Notebook: variants of a nanobody against a bacterial DinB protein

The target was damage-inducible protein DinB from Bacteria, possibly a single domain of it. The binder was a nanobody, a single antibody domain of 120 residues that reaches its target through three loops, CDR1, CDR2 and CDR3. Residues are numbered sequentially along each chain.

Target sequence: MTTIENQIIETWFINHRTNLMLINSLTEEALNYTTSKRGGGTIGHQLAHIYNVRYWKLEKYDKSLIADLTTITAKDIKTISMLSDCHKVSAELIGKILGDGIKKNGEIKGFKRGVVPLLGYFISHEGHHRGNILLTLKNCGFKIPDELKYGIWEWNKI

The site was mostly helical, with a loop running from Asp68 to Ile72. Nonpolar side chains such as Ile9, Phe13, Leu65, Met82, Val89 and Leu93 lay among charged ones: Glu10, Asp68, Asp85 and Glu92 were acidic, Lys88 and Lys96 basic.

Every structure and every outcome below was computed, and no experiment has yet checked any of them.

Starting binder sequence: QVQLQESGGGLVQAGGSLRLSCAASGSNFSIYTVGWYRQAPGKQRELVAHSTIVGRTEYADSVKGRFTISRDNAKNTVYLQMNSLKPEDTAVYYCNARRLRTFGGTLDYWGQGTQVTVSS

Backbone model:
Amino acid sequence: MTTIENQIIETWFINHRTNLMLINSLTEEALNYTTSKRGGGTIGHQLAHIYNVRYWKLEKYDKSLIADLTTITAKDIKTISMLSDCHKVSAELIGKILGDGIKKNGEIKGFKRGVVPLLGYFISHEGHHRGNILLTLKNCGFKIPDELKYGIWEWNKI
Amino acid sequence: QVQLQESGGGLVQAGGSLRLSCAASGSNFSIYTVGWYRQAPGKQRELVAHSTIVGRTEYADSVKGRFTISRDNAKNTVYLQMNSLKPEDTAVYYCNARRLRTFGGTLDYWGQGTQVTVSS
């Protein structure tokens, strides 16, 4: 692969690792934090939603990719390690479909604008939720560790 | 279900080369991290090399520069090219296919193993 093609794949995995940094900084209790008075939209729900959106894109691309996977519902959310694992497996599969698209001159089944816009879609979507999660942590009095606060911006090191 | 069958083991002189093959049947090979492990008598099974589903490779320090893993997803086959073989490479070599599950744990499949013996 060319330098640009490698950068496309690396960009995806840098984004993914910022999510892992966030996930691994949480306590189990923090998974239930929310700004909603009714209790919906918890940090755990948002992390599961990031994974579920990846799952649905993979399903649309090729169902065989998710043969041994499932979406995550609210009642399934129990541990940090569970969320970390589903993020890891889905990240590898998204990396695969981006790589497949690069080999097909940027074409991706089920996303007509191609590889780079699909990458941008995932980064934008997941960044949206990451920002909301960080705000929820602040609003619930969680002290965000310095290695998370500064580290997620250090894209030359991630 | 994934079923794995290794081939290509045997006896070779030190400094020689050998190519192992592992054929998979049962399901889509492309969704697994695939690799090779080895176990010498009296030792623990150790990673030799693996190839992730995006095609990234990792090698044990003891084989870097001498061994090359490759995969052919269209043929559901993974290969291990072993060059500059040493007597300490003598072991049973196992093919492995592995992936994480949504709720933790791994799907983990092993071949039966193939003997590689490197004579001095």

In the starting model, CDR1 placed Ile31 against target Leu65. CDR2 set Ile53 on Glu92 and Leu93, with Val54 and Arg56 near Phe13. CDR3 supplied the rest, from Arg99 to Leu107. Each design below was compared with the running best at that point.

1. The first design put aspartate in place of Ile31, the CDR1 residue whose nonpolar side chain rested on target Leu65. The swap was predicted to diminish binding, and the starting design stayed the running best. Asp31 could not be placed with confidence. A likely reason is that a charged side chain is a poor partner for a leucine.

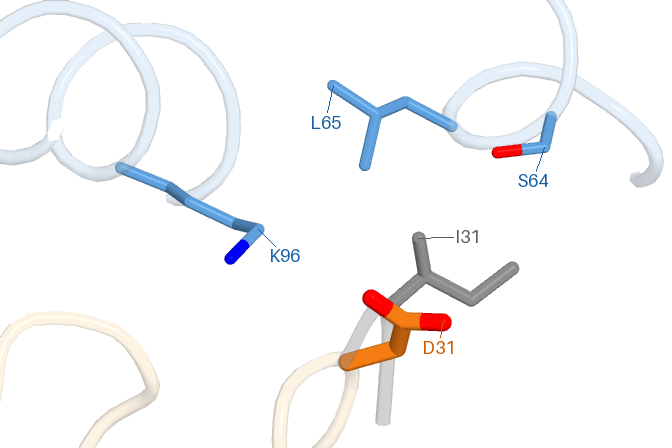
Close-up of aspartate in place of Ile31, with target residues Ser64, Leu65 and Lys96 in blue, the old side chain in gray and the new one in orange. In every panel, a dashed line is a polar contact in that particular model; the text goes by what most predictions agree on, which may be fewer bonds.

2. Two swaps came together: phenylalanine in place of Ile31, and tyrosine in place of Phe103. In the running best, Ile31 lay on Leu65, while Phe103, in CDR3, touched Thr70, Asp76 and Met82. The pair was predicted to weaken binding and was not kept. Neither new side chain had a dependable position in the model, so the contacts could not say which swap did the harm.

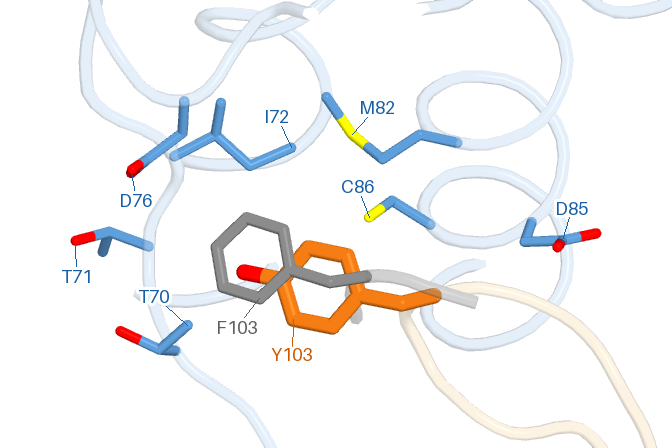
Close-up of tyrosine in place of Phe103, near target residues Thr70, Ile72, Asp76, Met82 and Asp85.

3. Methionine went in place of Thr102, in the middle of CDR3. The threonine had touched Tyr51, Thr70 and Ile72, with hydrogen bonds to Tyr51 and to the backbone of Thr70. The swap was predicted to improve binding by a large margin and became the running best. Met102 covered Tyr51, Leu69, Thr70, Ile72 and Cys86, and its backbone hydrogen-bonded with that of Cys86. Nearby, the backbone of binder Gly104 gained a hydrogen bond to Asp85, while Phe103 let go of Thr70 and Asp76. The longer, nonpolar side chain probably suited this largely nonpolar patch better than a short polar one.

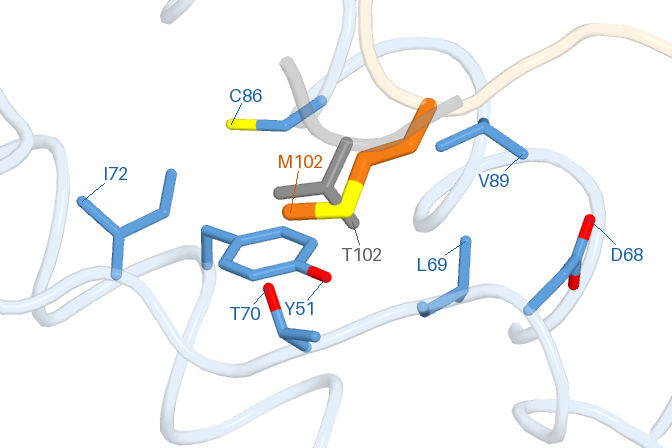
Close-up of methionine in place of Thr102, among target residues Tyr51, Leu69, Thr70, Ile72 and Cys86.

4. Aspartate replaced Val54 in CDR2, where the valine had touched Ile9, Phe13 and Gly95. The modelled interface improved, and Asp54 was carried forward. The aspartate kept Ile9 and Gly95 but gave up Phe13, while neighbouring Arg56 now reached both Ile9 and Phe13. The contacts were rearranged rather than clearly increased, and they do not settle why the design gained.

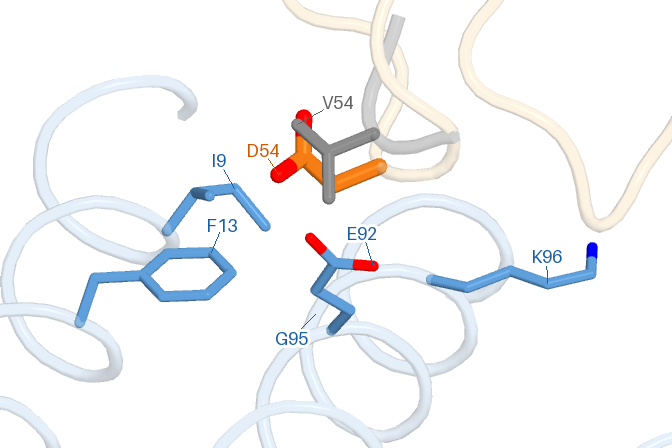
Close-up of aspartate in place of Val54, with target residues Ile9, Phe13, Glu92, Gly95 and Lys96.

5. Histidine took the place of Gly104, a CDR3 residue whose backbone hydrogen-bonded to Asp85. Predicted binding was essentially unchanged, and the running best stayed as it was. His104 held no lasting contact with the target, and the backbone hydrogen bond between Met102 and Cys86 disappeared as well. Why these losses cost so little is not evident from the contacts.

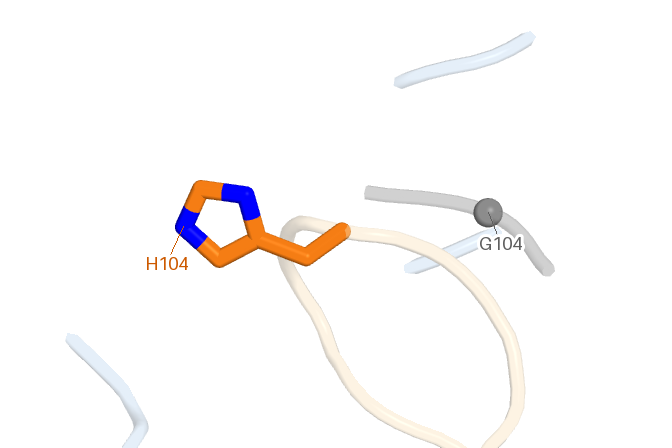
Close-up of histidine in place of Gly104, with the old binder laid onto the new pose and no target residue close enough to be drawn.

6. This design paired glycine in place of Arg56 with tryptophan in place of Phe103. Arg56, in CDR2, had lain against Met1, Ile9 and Phe13 and formed a salt bridge with Glu10; Phe103 had touched Met82. Together the swaps were predicted to impair binding severely, and both were dropped. Gly56 made no stable contact, whereas Trp103 touched both Ile72 and Met82. Glycine has no side chain with which to replace the salt bridge, a plausible source of the loss, though the pair alone could not prove it.

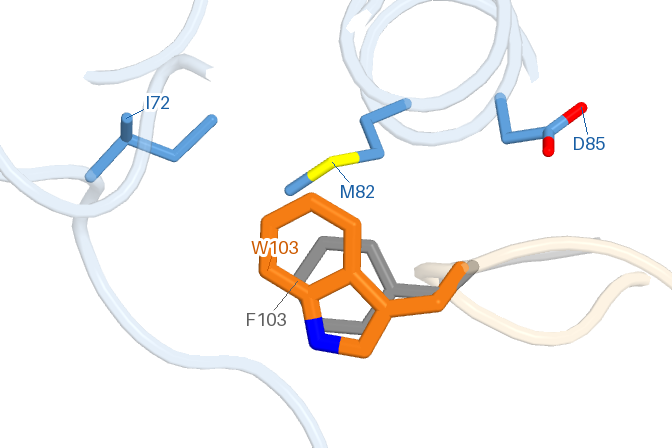
Close-up of tryptophan in place of Phe103, beside target residues Ile72, Met82 and Asp85.

7. Isoleucine was tried alone in place of Arg56, the residue that bridged to Glu10 and lay along Met1, Ile9 and Phe13. The swap was predicted to weaken binding greatly, so the arginine remained. Ile56 found no lasting contact, and Asp54 beside it lost Ile9 and Gly95. Isoleucine is nonpolar, but it cannot pair with the charge of Glu10, which probably mattered here.

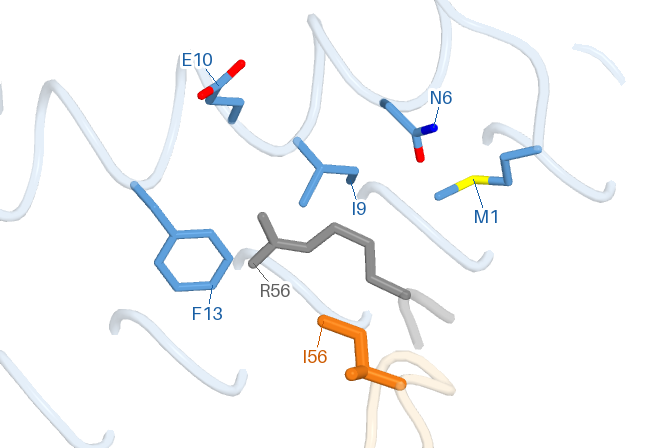
Close-up of isoleucine in place of Arg56, near target residues Met1, Asn6, Ile9, Glu10 and Phe13.

8. Phenylalanine replaced Met102, which had spanned Tyr51, Leu69, Thr70, Ile72 and Cys86 and shared a backbone hydrogen bond with Cys86. A large drop in binding was predicted, and methionine was retained. Phe102 still met Tyr51, Leu69, Thr70 and Cys86, but contact with Ile72 and the backbone hydrogen bond were gone. Both side chains are large and nonpolar; the stiffer aromatic ring may simply have adapted less well than the flexible methionine.

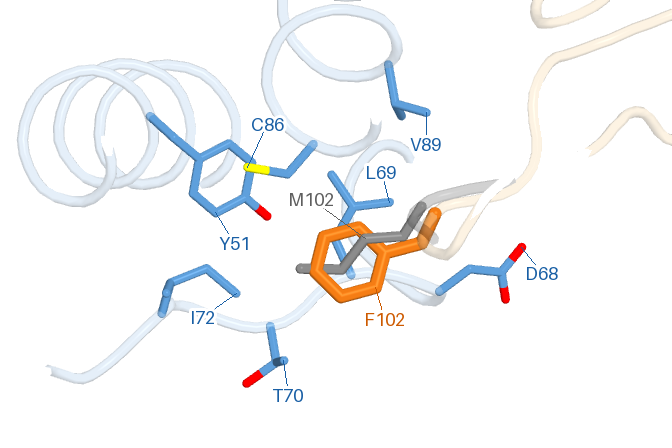
Close-up of phenylalanine in place of Met102, with target residues Tyr51, Leu69, Thr70, Ile72 and Cys86.

9. Valine went in place of Arg99, at the start of the CDR3 contact region, where the arginine formed a salt bridge with Asp68. The modelled interface deteriorated badly, and the swap was not kept. Val99 had no reliable position. Having no charge, it could not answer the acidic Asp68, which is the simplest explanation.

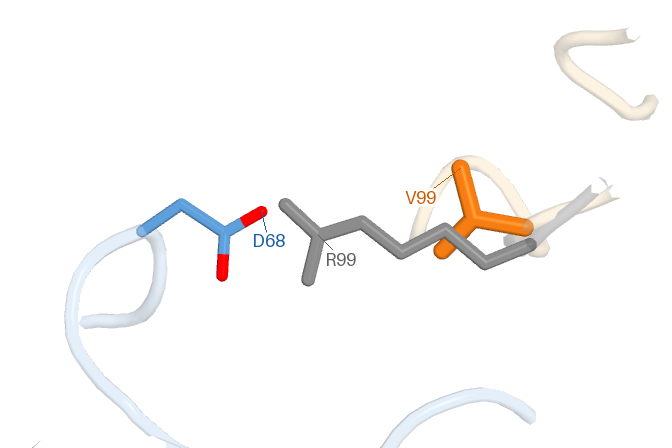
Close-up of valine in place of Arg99, laid onto the earlier design's pose, with target residue Asp68.

10. Glutamine was the next replacement for Arg56, with its salt bridge to Glu10 and its contacts to Met1, Ile9 and Phe13. The swap was predicted to diminish binding by a wide margin, leaving the running best in place. Gln56 only grazed Ile9, and Asp54 lost its own contact there. Glutamine is polar but uncharged, so polarity alone apparently did not make up for the missing positive charge.

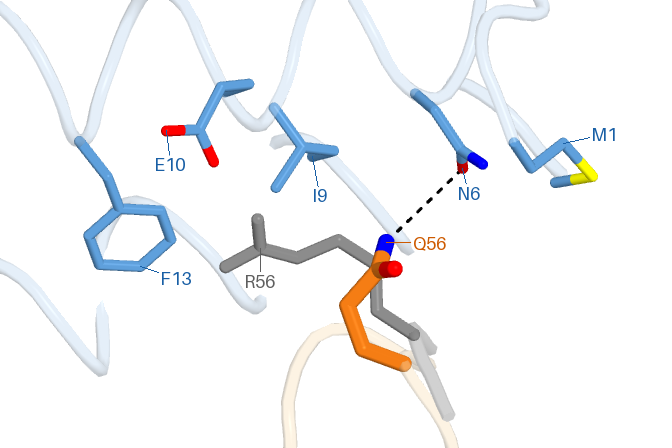
Close-up of glutamine in place of Arg56, near target residues Met1, Asn6, Ile9, Glu10 and Phe13.

11. Two swaps were combined: valine in place of Asp54, which touched Ile9 and Gly95, and serine in place of Met102, with its broad contacts around Tyr51, Leu69, Thr70, Ile72 and Cys86. The pair was predicted to impair binding strongly, and neither was carried forward. Val54 met Phe13 and Gly95, while Ser102 hydrogen-bonded to Tyr51 and touched only Leu69. The small, polar serine left much of the nonpolar patch uncovered, a likely part of the loss, although the two effects were not separated.

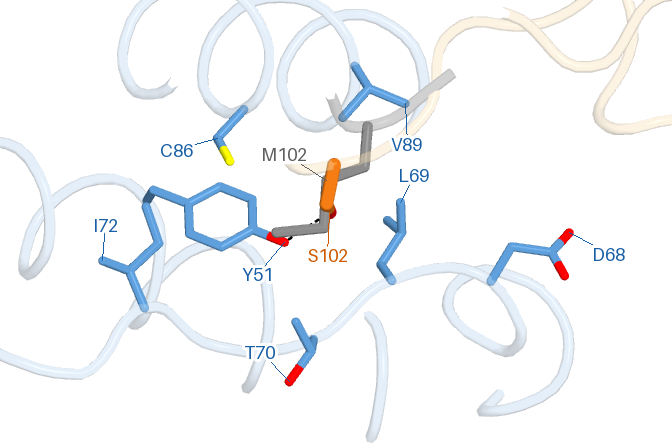
Close-up of serine in place of Met102, with target residues Tyr51, Leu69, Thr70, Ile72 and Cys86.

12. Tyrosine took the place of Asp54, which rested on Ile9 and Gly95. Predicted binding held level, so aspartate stayed in the running best. Tyr54 touched Ile9, Phe13 and Gly95, but Arg56 lost Phe13. That exchange may explain the even result, and it suggests that a negative charge was not essential at this position.

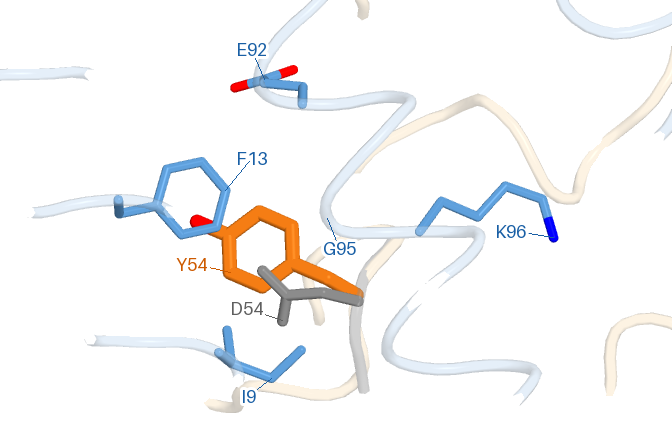
Close-up of tyrosine in place of Asp54, with target residues Ile9, Phe13, Glu92, Gly95 and Lys96.

13. Arginine replaced Thr52 in CDR2, and asparagine replaced Arg98 in CDR3. Neither original residue had a stable contact with the target. The pair was predicted to strengthen binding, and both swaps entered the running best. Yet neither new side chain made a lasting contact, and Leu100 even lost its touch on Glu92. The contacts do not explain the gain, nor can it be assigned to one swap.

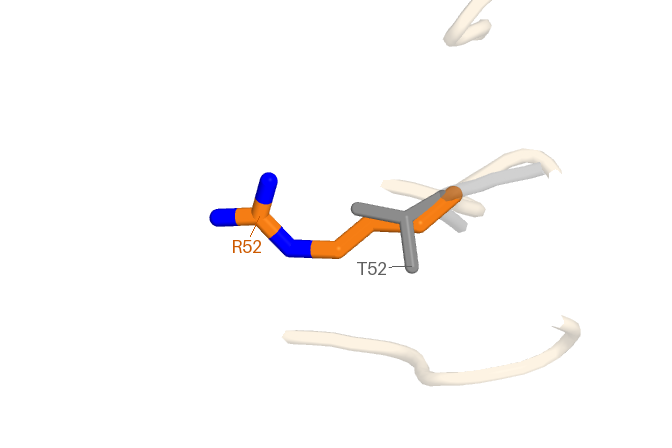
Close-up of arginine in place of Thr52, with no target residue close enough to be drawn.

14. Histidine in place of Ile53 came with leucine in place of Phe103. Ile53, in CDR2, had covered Glu92, Leu93 and Lys96; Phe103 had touched Met82. Binding was predicted to fall sharply, and the running best stood. His53 hydrogen-bonded to both the side chain and the backbone of Glu92 but lost Leu93, while Leu103 made only light contact with Met82 and Asp85. The new hydrogen bonds evidently did not compensate for whatever the pair lost, and the two swaps cannot be judged separately.

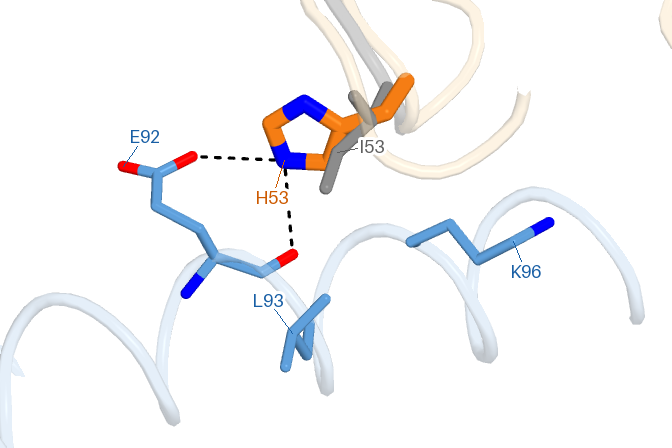
Close-up of histidine in place of Ile53, beside target residues Glu92, Leu93 and Lys96.

15. Phenylalanine replaced Arg99, the partner of Asp68, and asparagine replaced Gly104, whose backbone hydrogen-bonded to Asp85. This pair was predicted to weaken binding severely and was set aside. Neither new residue settled into a trustworthy position. An uncharged phenylalanine cannot form the salt bridge, in keeping with the earlier valine result, but the share due to Asn104 is unknown.

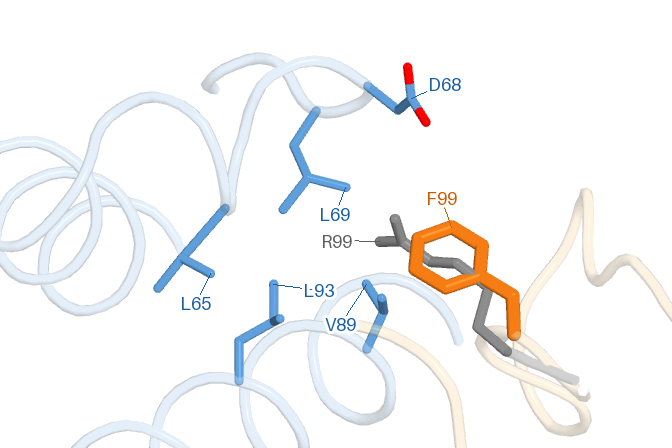
Close-up of phenylalanine in place of Arg99, laid onto the earlier design's pose, with target residues Leu65, Asp68, Leu69, Val89 and Leu93.

16. Phenylalanine in place of Met102 was tried again, now with asparagine in place of Phe103. The methionine held its patch from Tyr51 to Cys86, and Phe103 sat on Met82. The modelled interface deteriorated, and neither swap was kept. Phe102 retained Tyr51, Leu69, Ile72 and Cys86 but lost Thr70 and the backbone hydrogen bond; Asn103 merely brushed Asp85. A polar asparagine is a weak substitute for an aromatic ring next to Met82, though blame cannot be divided between the two.

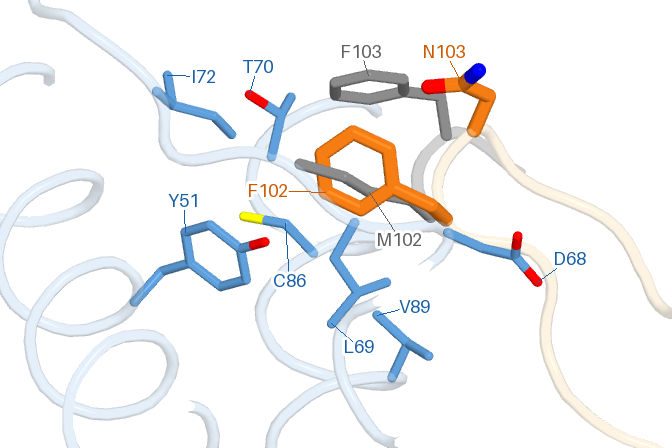
Close-up of phenylalanine in place of Met102 and asparagine in place of Phe103, among target residues Tyr51, Leu69, Thr70, Ile72 and Cys86.

17. Valine was placed at Leu100, a CDR3 residue lying on Lys88 and Val89. The swap was predicted to diminish binding, and leucine stayed. Val100 made only slight contact with Asp85, Lys88 and Val89, and the backbone hydrogen bond between Met102 and Cys86 was lost. The shorter side chain probably filled the space less well.

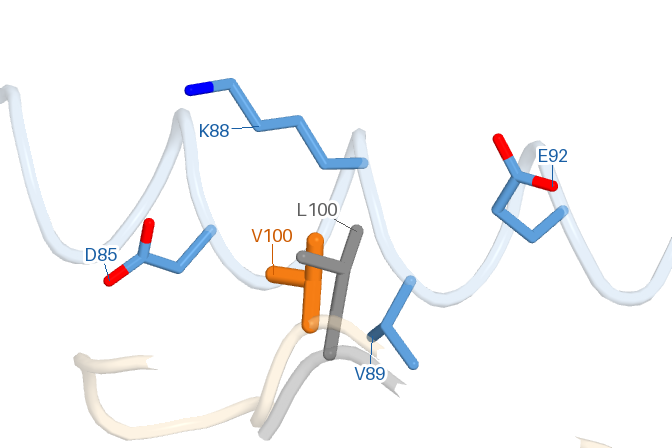
Close-up of valine in place of Leu100, with target residues Asp85, Lys88, Val89 and Glu92.

The overall best was therefore the design reached with the paired swaps at positions 52 and 98. It carried Arg52, Asp54, Asn98 and Met102, and was predicted to bind far better than the starting design.

Final binder sequence: QVQLQESGGGLVQAGGSLRLSCAASGSNFSIYTVGWYRQAPGKQRELVAHSRIDGRTEYADSVKGRFTISRDNAKNTVYLQMNSLKPEDTAVYYCNANRLRMFGGTLDYWGQGTQVTVSS

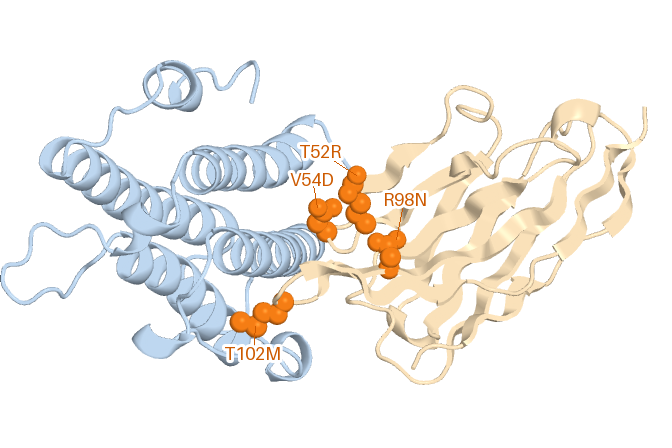
The whole final complex, with the target in pale blue, the binder in pale orange and the side chains that differ from the start shown as orange spheres.

What this target wants from a binder, as far as the predictions go, is two well-placed positive charges around a nonpolar core. In CDR2, Arg56 is favored for pairing with Glu10 while lying along Met1, Ile9 and Phe13; isoleucine and glutamine each fell far short alone. In CDR3, Arg99 is favored opposite Asp68, and uncharged replacements are best avoided.

Between them, position 102 favors a long, flexible, nonpolar side chain against Tyr51, Leu69, Thr70, Ile72 and Cys86. Methionine was predicted to beat threonine and phenylalanine clearly; serine also looked poor, but only alongside a second swap. Leucine is preferred to the shorter valine at position 100, over Lys88 and Val89.

Other positions call for more caution. Aspartate at 31 is disfavored, and the isoleucine there is the safer choice. Ile53 and Phe103 are worth keeping, since every design that changed them was predicted to be worse, but those changes always came in company. Position 54 accepted aspartate or tyrosine equally, both ahead of valine, and Gly104 tolerated histidine. The gain from Arg52 and Asn98 remains a joint, unexplained effect. More broadly, new contacts or hydrogen bonds did not guarantee a better prediction: what they replaced mattered too.